The nanobody covered a largely helical patch on a bacterial plasmid maintenance system killer protein, where exposed hydrophobic side chains lay among acidic and basic ones. The structures and all effects on binding came from a model's predictions, with nothing measured in the laboratory.

Target: MIKNFKDKETERLFKTGISKKLPSHIIKTAIRKLDMLDAAYEIKDLEIPPGNRLERLKGNLKEYYSIRINDQYRIIFKFEQGNAYDVQIIDYHK

Starting nanobody: QVQLVESGGGLVQAGDSLRVSCAGSGFPGTPLAVGWFRQAPGKEREFVASIIGEDITKYADSVRGRFTISRDNAESMMYLQMNSLKPEDTAVYYCAATKHRKFGLREEEEFDYWGQGTQVTVSS

Structure prediction before any mutation:
């Protein structure tokens, strides 16, 4: 389950369903992905659906996992013993 | 007027399965989330399961792998399939619903509407 957030905007979105800073077209998907993260008991639960594109990040973020919202946005988080930490939505341009 | 009515409780033996149902009426639309809570004699009401939308499910650790929550939004029905029942599952089971976004959806304060409960008794 989600224990904390890295930023206030991601926290507000999860708790209220409202964000003024994130693009309106991703809000419904972002909420659904955050709910999947909160419902996960182990990291492997997030491999389904495959569109999550669960991956471990590299470099300075090597302790983090990510799941996909769309081609531009991801949710990144740490995951330990059934809990998610430092949850944030990031703009992940490629 | 919003109403939730549970049914399907009863007396069963340990190891048996039982399905309880919850019928909803009077909602001005589809609830955001629905859930099951239970209260054993002399204990506080505790979370059992919730479902967000149609497919995101959450369970208490004590029931995970044995219980399955589901909902049929077209019929305004919610179900809890309880397998491998244990005497410690003996409780009054309550269905609950909310239209509002709340964090986690595992706490009774996060649900706005409640049924009257159905008794489930599991004998050894």
């Amino acid at each position: 389950m989600i224990k904390n957030f890295k930023d206030k905007e991601t926290e507000r979105l999860f708790k209220t369903g409202i964000s003024k800073k994130l693009p309106s077209h991703i809000i419904k998907t972002a909420i659904r992905k955050l709910d999947m993260l909160d419902a996960a008991y182990e990291i492997k639960d997030l491999e389904i659906p495959p569109g999550n594109r669960l991956e471990r990040l590299k470099g300075n973020l090597k302790e983090y996992y990510s799941i996909r919202i769309n081609d531009q946005y991801r949710i990144i988080f740490k995951f330990e013993q059934g809990n998610a930490y430092d949850v944030q939505i990031i703009d992940y341009h490629k | 007027q919003v109403q939730l009515v549970e049914s399907g409780g009863g007396l069963v033996q340990a190891g048996d399965s039982l399905r309880v149902s919850c019928a909803g009426s009077g909602f001005p639309g589809t609830p955001l989330a629905v859930g099951w809570f239970r209260q054993a004699p002399g204990k506080e009401r505790e979370f059992v399961a919730s479902i967000i939308g149609e497919d995101i499910t959450k369970y208490a650790d004590s029931v995970r792998g044995r219980f399955t929550i589901s909902r049929d939004n077209a019929e305004s029905m919610m179900y809890l399939q309880m397998n491998s029942l244990k005497p410690e599952d003996t409780a009054v089971y309550y269905c609950a619903a909310t239209k509002h976004r709340k964090f986690g959806l595992r706490e009774e304060e996060e649900f706005d509407y409640w049924g009257q409960g159905t008794q489930v008794t599991v004998s050894s």

Residues were numbered sequentially along each chain, not by an antibody scheme. The binder's CDR2 lay over target Arg32, Asp35, Met36, Asp38 and Ala39, and reached Tyr41 alongside framework Arg64. CDR3 met target Met1, Phe14, Lys15 and Ile31, as well as both aspartates. Every swap was made in the binder, and each variant was built on and compared with the running best.

E54D shortened an acidic CDR2 residue that had no lasting contact with the target. Predicted binding was essentially unchanged. Asp54 made no stable contact either, which probably explained the indifference, and the starting design was retained.

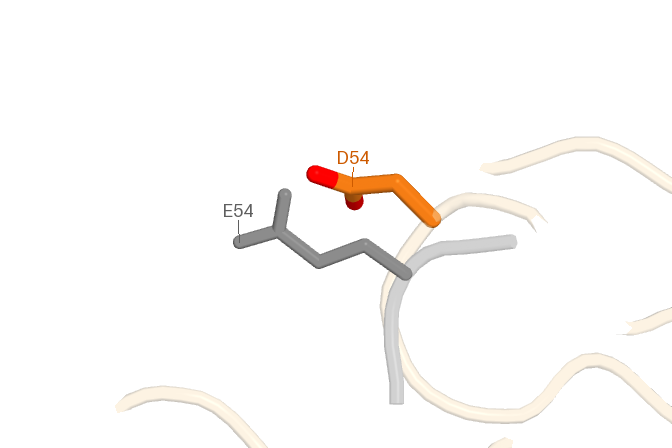
E54D is shown with no target residue near enough to draw; close-ups color the old side chain gray, the new one orange and target residues blue. These views use one predicted model apiece and draw its polar contacts as dashes; the text counts only contacts that most of the models share.

T57K+L105M replaced CDR2 Thr57, which grazed target Ala39, and CDR3 Leu105, which had no steady partner. Predicted binding was improved, and this variant became the running best. Lys57 still only grazed Ala39, Met105 found no partner, and binder Tyr59 lost its backbone hydrogen bond to target Tyr41. The contacts did not explain the gain.

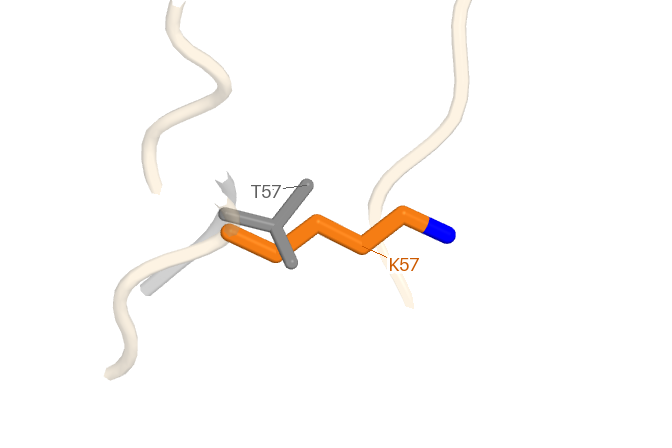
T57K is shown with no target residue close enough to draw.

I56T put a small polar residue where CDR2 isoleucine had rested against target Asp35 and Met36. Computed binding went down. Thr56 kept Asp35 but lost Met36, and binder Ile52 came away from Asp35. Threonine probably offered too little hydrophobic surface to cover the methionine.

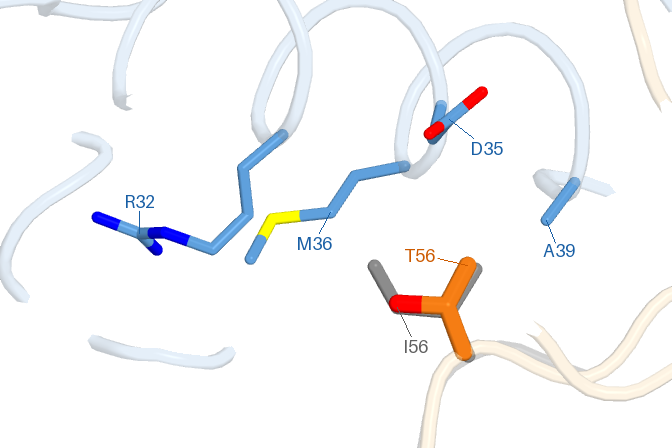
I56T is shown with target Arg32, Asp35, Met36 and Ala39.

F103Y added a hydroxyl to the CDR3 ring lying against target Phe14 and Lys15. The swap was predicted to be neutral and was not kept. Tyr103 met the same residues, and its hydroxyl apparently added nothing useful.

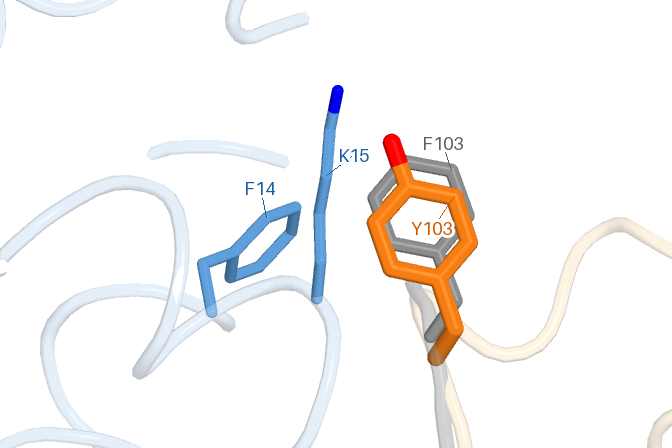
F103Y is shown with target Phe14 and Lys15.

F103E exchanged that same ring, with its Phe14 and Lys15 contacts, for an acid. Predicted affinity stayed about level, so Phe103 remained. Glu103 lay against both target residues without forming a salt bridge to the lysine, suggesting that aromatic character mattered little here.

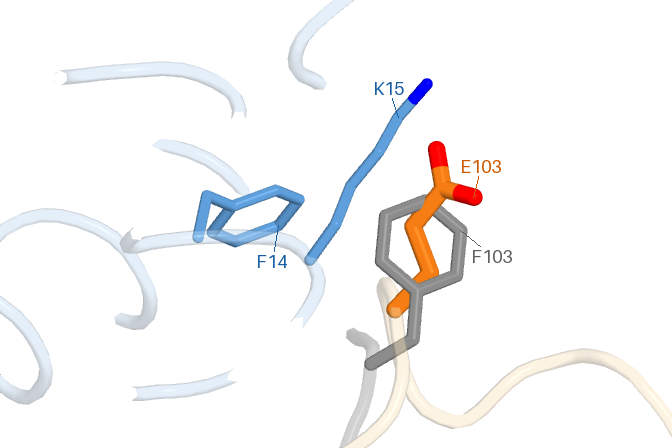
F103E is shown beside target Phe14 and Lys15.

I56V+R106Q trimmed the isoleucine over target Asp35 and Met36 and removed a CDR3 arginine that touched Met1 and held Asp38 by a salt bridge and a hydrogen bond to its backbone. The pair was predicted to impair binding severely. The model could not place the binder reliably. Lost charge pairing, reduced hydrophobic cover or both could have been responsible.

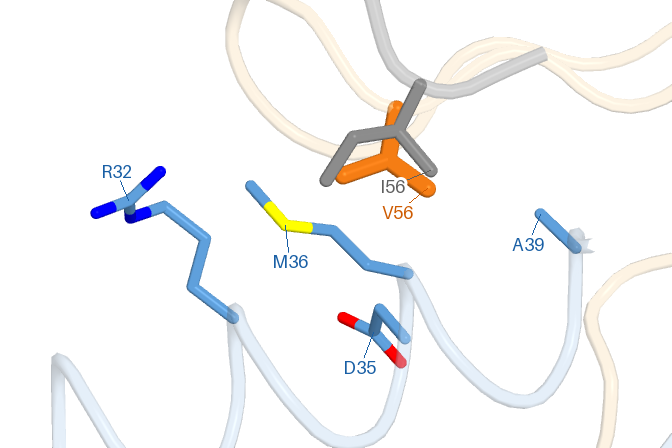
I56V is shown with target Arg32, Asp35, Met36 and Ala39.

K58S+R101P replaced two basic residues. CDR2 Lys58 had formed salt bridges with target Asp35 and Asp38 and touched Ala39. CDR3 Arg101 had paired with Asp35, contacted Phe14 and Ile31, and hydrogen-bonded to the Phe14 backbone. Predicted affinity was far lower, and no dependable binding arrangement emerged. Stripping positive charge from the acidic patch was a plausible cause, though proline might also have distorted CDR3.

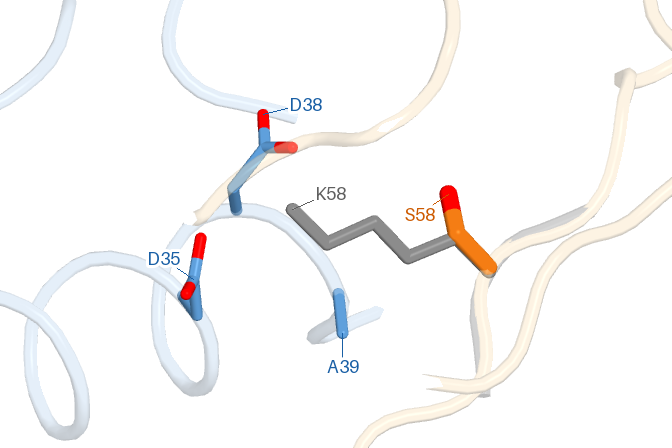
K58S is shown with target Asp35, Asp38 and Ala39, with the variant laid onto the earlier design's pose.

L32Y+F103G enlarged a CDR1 residue with no steady contact and removed the ring lying on target Phe14 and Lys15. Computed binding went up sharply, giving a new running best. Tyr32 brushed target Ile31 and Asp35, Gly103 made a backbone-to-backbone hydrogen bond with Lys15, and binder Asp55 gained a salt bridge to target Arg32. Glycine may have let the loop settle closer, although neither swap was tried alone.

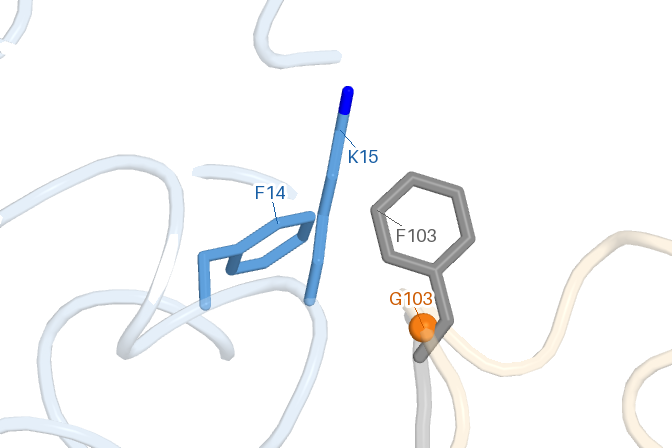
F103G is shown with target Phe14 and Lys15.

Y32N+R101G replaced the tyrosine brushing target Ile31 and Asp35 and the arginine engaging Phe14, Ile31 and Asp35. Predicted binding was roughly unchanged, and the running best stood. Asn32 had no steady partner, and Gly101 only skimmed target Gly17 and Ile31. However, binder Lys102 now lay against target Lys15 and Thr16, and the Gly103 backbone bond moved from Lys15 to Phe14. This rearrangement may have compensated for the missing arginine.

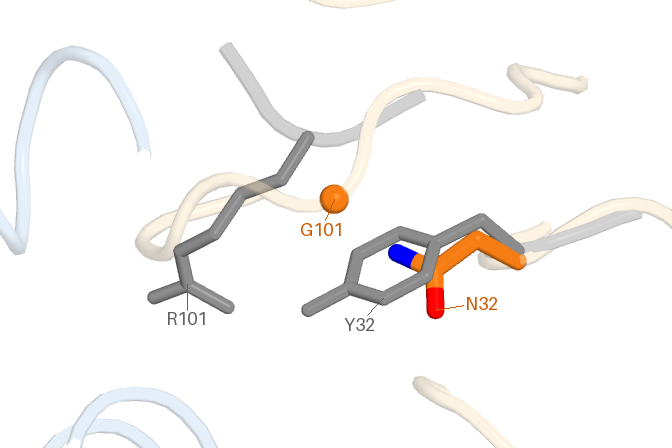
R101G+Y32N is shown with the old binder laid onto the new pose and no target residue near enough to draw.

I56W+K102M changed the isoleucine, which now contacted target Arg32 as well as Asp35 and Met36, and a CDR3 lysine at the edge of target Lys15. Predicted binding was greatly reduced. Trp56 kept Asp35 and Met36 but not Arg32, Met102 remained peripheral, and binder Arg101 lost target Ile31. The bulky ring may have fitted poorly against the helix, though the effect of K102M was not separated.

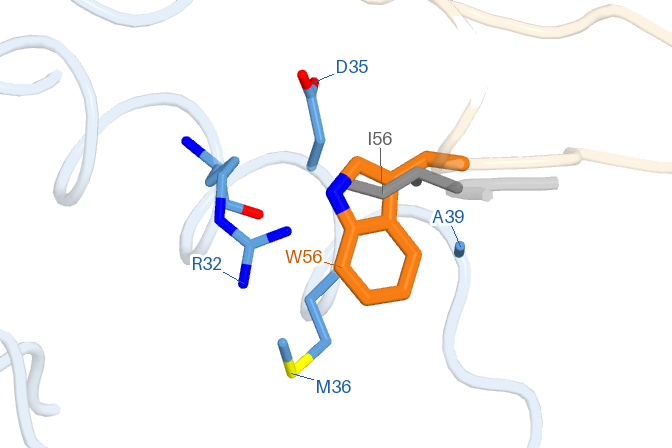
I56W is shown with target Arg32, Asp35, Met36 and Ala39.

I52K+G103L placed a charge where CDR2 isoleucine had touched target Asp35, and a side chain on the glycine bonded to the Lys15 backbone. The combination was predicted to be strongly deleterious. The model found no trustworthy placement, so a lysine near the aspartate was no guarantee of pairing. Either new side chain might have crowded the interface.

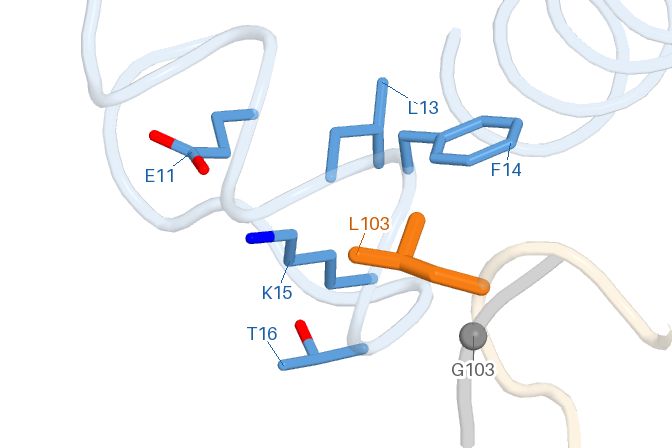
G103L is shown with target Glu11, Leu13, Phe14, Lys15 and Thr16, with the variant laid onto the earlier design's pose.

I56L+G104L altered the branching of the residue over target Arg32, Asp35 and Met36 and enlarged a CDR3 glycine that skimmed Phe14 and Asp38. Computed binding went down steeply. Leu56 lost Arg32, while Leu104 settled against Phe14. Binder Asp55 lost its salt bridge, Lys58 its close packing with Asp35, and Arg106 its bond to the Asp38 backbone. One or both leucines probably displaced neighboring contacts.

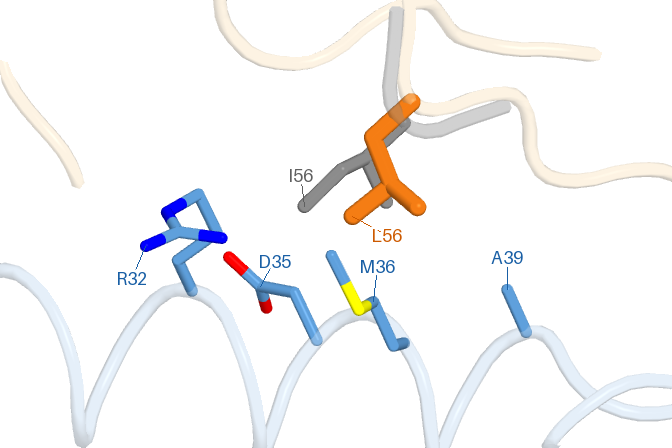
I56L is shown with target Arg32, Asp35, Met36 and Ala39.

I52V removed a single carbon from the side chain resting on target Asp35. This was predicted to be neutral, and Ile52 stayed. Val52 only just reached the aspartate, so the extra contact from isoleucine seemed to matter little.

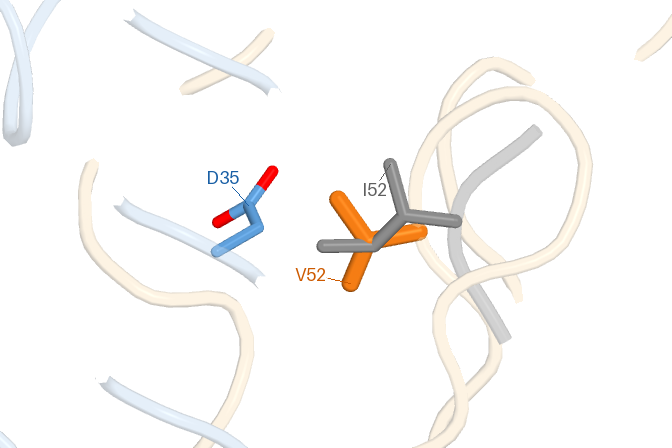
I52V is shown with target Asp35.

K57P+G103Y replaced the lysine grazing target Ala39 and the glycine bonded to the Lys15 backbone. Predicted affinity was much lower. Pro57 still grazed Ala39, but binder Lys58 packed less closely with target Asp35, and Tyr103 traded the backbone bond for contact with Phe14 and Lys15. Restoring a ring may have undone the earlier gain, and proline may have strained CDR2.

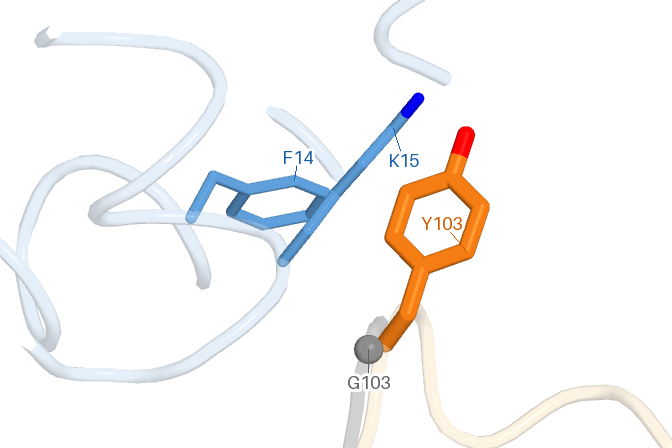
G103Y is shown with target Phe14 and Lys15.

R101L+G103Y combined the same swap at the Lys15-bonded glycine with replacement of the arginine engaging target Phe14, Ile31 and Asp35. Predicted binding was heavily reduced. Leu101 kept only Ile31, Tyr103 spread over Phe14, Lys15 and Thr16, and the binder's Asp55 salt bridge disappeared. Added nonpolar contact apparently could not make up for the lost polar bonds and loop flexibility.

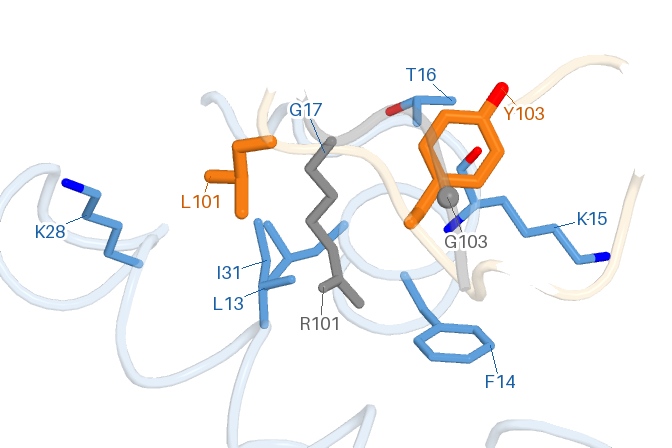
R101L+G103Y is shown with target Leu13, Phe14, Lys15, Thr16, Gly17, Lys28 and Ile31, with the old binder laid onto the new pose.

I52S+G103E changed the isoleucine on target Asp35 and the glycine bonded to Lys15. Together they were predicted to impair binding greatly. Ser52 lost contact, Glu103 lay against Phe14 and Lys15 without the backbone bond, and binder Glu54 replaced Asp55 as the partner of target Arg32. Glutamate had earlier matched phenylalanine at 103, so both may have been inferior to glycine, although Ser52 could also have contributed.

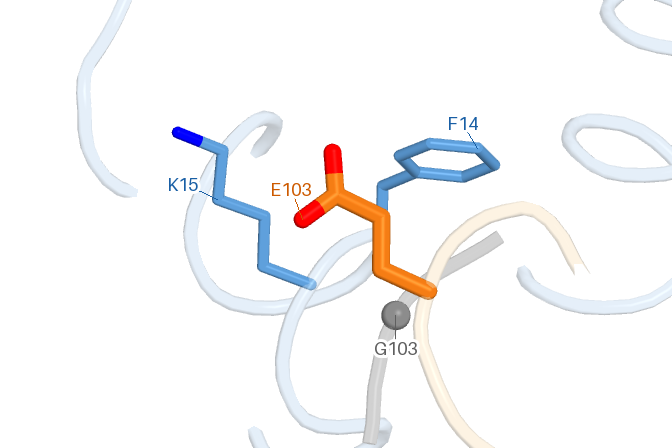
G103E is shown with target Phe14 and Lys15.

I52G+R101H removed the side chain resting on target Asp35 and replaced the arginine that bridged to it and met Phe14 and Ile31. Computed binding went far down. Gly52 had no steady contact, and His101 kept the Phe14 and Ile31 contacts but offered Asp35 a hydrogen bond instead of a salt bridge. Binder Tyr32 and Gly103 gained hydrogen bonds and Glu54 reached target Arg32, while Asp55 lost its salt bridge and Lys58 its packing with Asp35. Since a variant lacking Arg101 had been tolerated, the gap at 52 was a reasonable but unproven suspect.

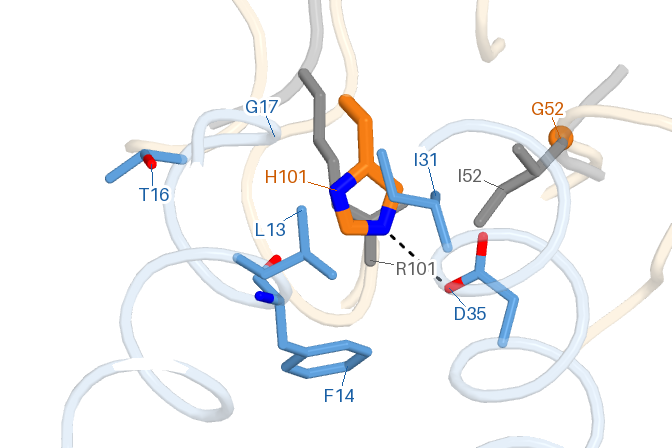
R101H+I52G is shown with target Leu13, Phe14, Thr16, Gly17, Ile31 and Asp35.

G104P put a rigid ring in place of the glycine skimming target Phe14 and Asp38. The swap was predicted to be beneficial and gave a new running best. Pro104 rested against Phe14, and may have steadied the loop while adding compact nonpolar contact. The binder's Asp55 salt bridge and Gly103 backbone bond both vanished, so neither appeared essential.

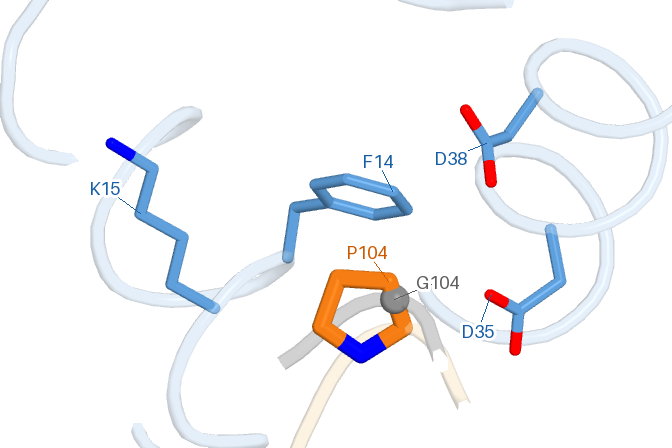
G104P is shown with target Phe14, Lys15, Asp35 and Asp38.

R101Y+P104A replaced the arginine engaging target Phe14, Ile31 and Asp35 and the proline resting on Phe14. Predicted affinity was lower. Tyr101 kept the bond to the Phe14 backbone and touched Phe14, Thr16, Gly17 and Ile31 but not Asp35, while Ala104 still met Phe14. The missing salt bridge, a looser loop or both may have outweighed the broader contact.

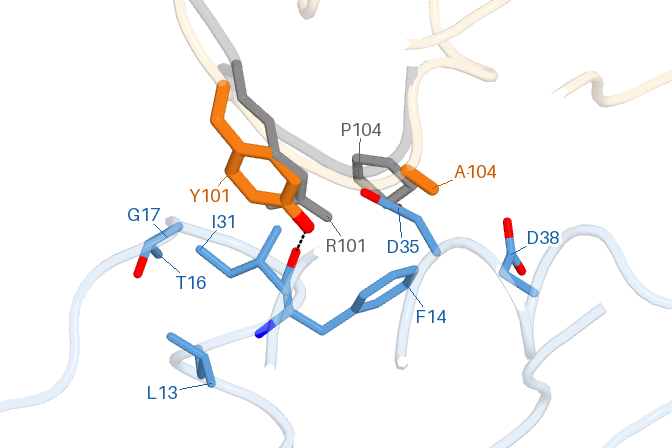
R101Y+P104A is shown with target Leu13, Phe14, Thr16, Gly17, Ile31, Asp35 and Asp38.

The best design overall carried L32Y+T57K+F103G+G104P+L105M. Its predicted binding was greatly improved over the start, and its interface was modelled with confidence.

Final nanobody: QVQLVESGGGLVQAGDSLRVSCAGSGFPGTPYAVGWFRQAPGKEREFVASIIGEDIKKYADSVRGRFTISRDNAESMMYLQMNSLKPEDTAVYYCAATKHRKGPMREEEEFDYWGQGTQVTVSS

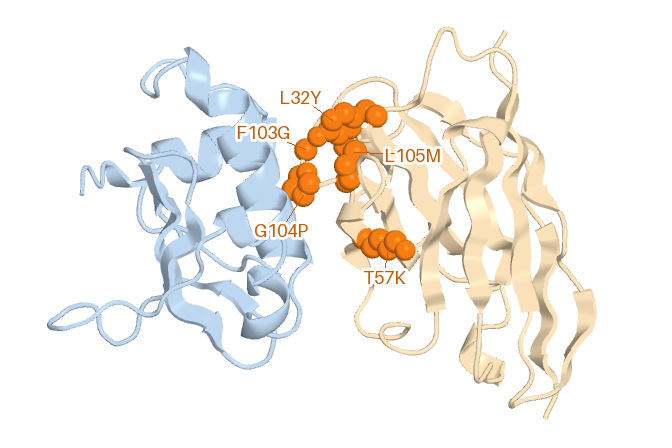
The final complex is shown with the target pale blue, the binder pale orange and side chains that differ from the start as orange spheres.

The predictions favored positive charge facing the target's Asp35 and Asp38, supplied by binder Lys58, Arg101 and Arg106. None was changed alone, and Arg101 was dispensable in one variant where CDR3 rearranged. Over target Met36 they favored isoleucine at 56, and beside Asp35 a branched hydrophobic residue at 52, either isoleucine or valine. Framework Arg64 stayed against target Tyr41 but was never varied.

Near target Phe14 and Lys15, the predictions favored a compact loop, with glycine at 103 and proline at 104. They argued against threonine at 56 and, less certainly because the evidence came from paired swaps, against other replacements there, shrinking 52 to serine or glycine, removing Lys58 or Arg106, and placing leucine at 104 or a sizeable side chain at 103.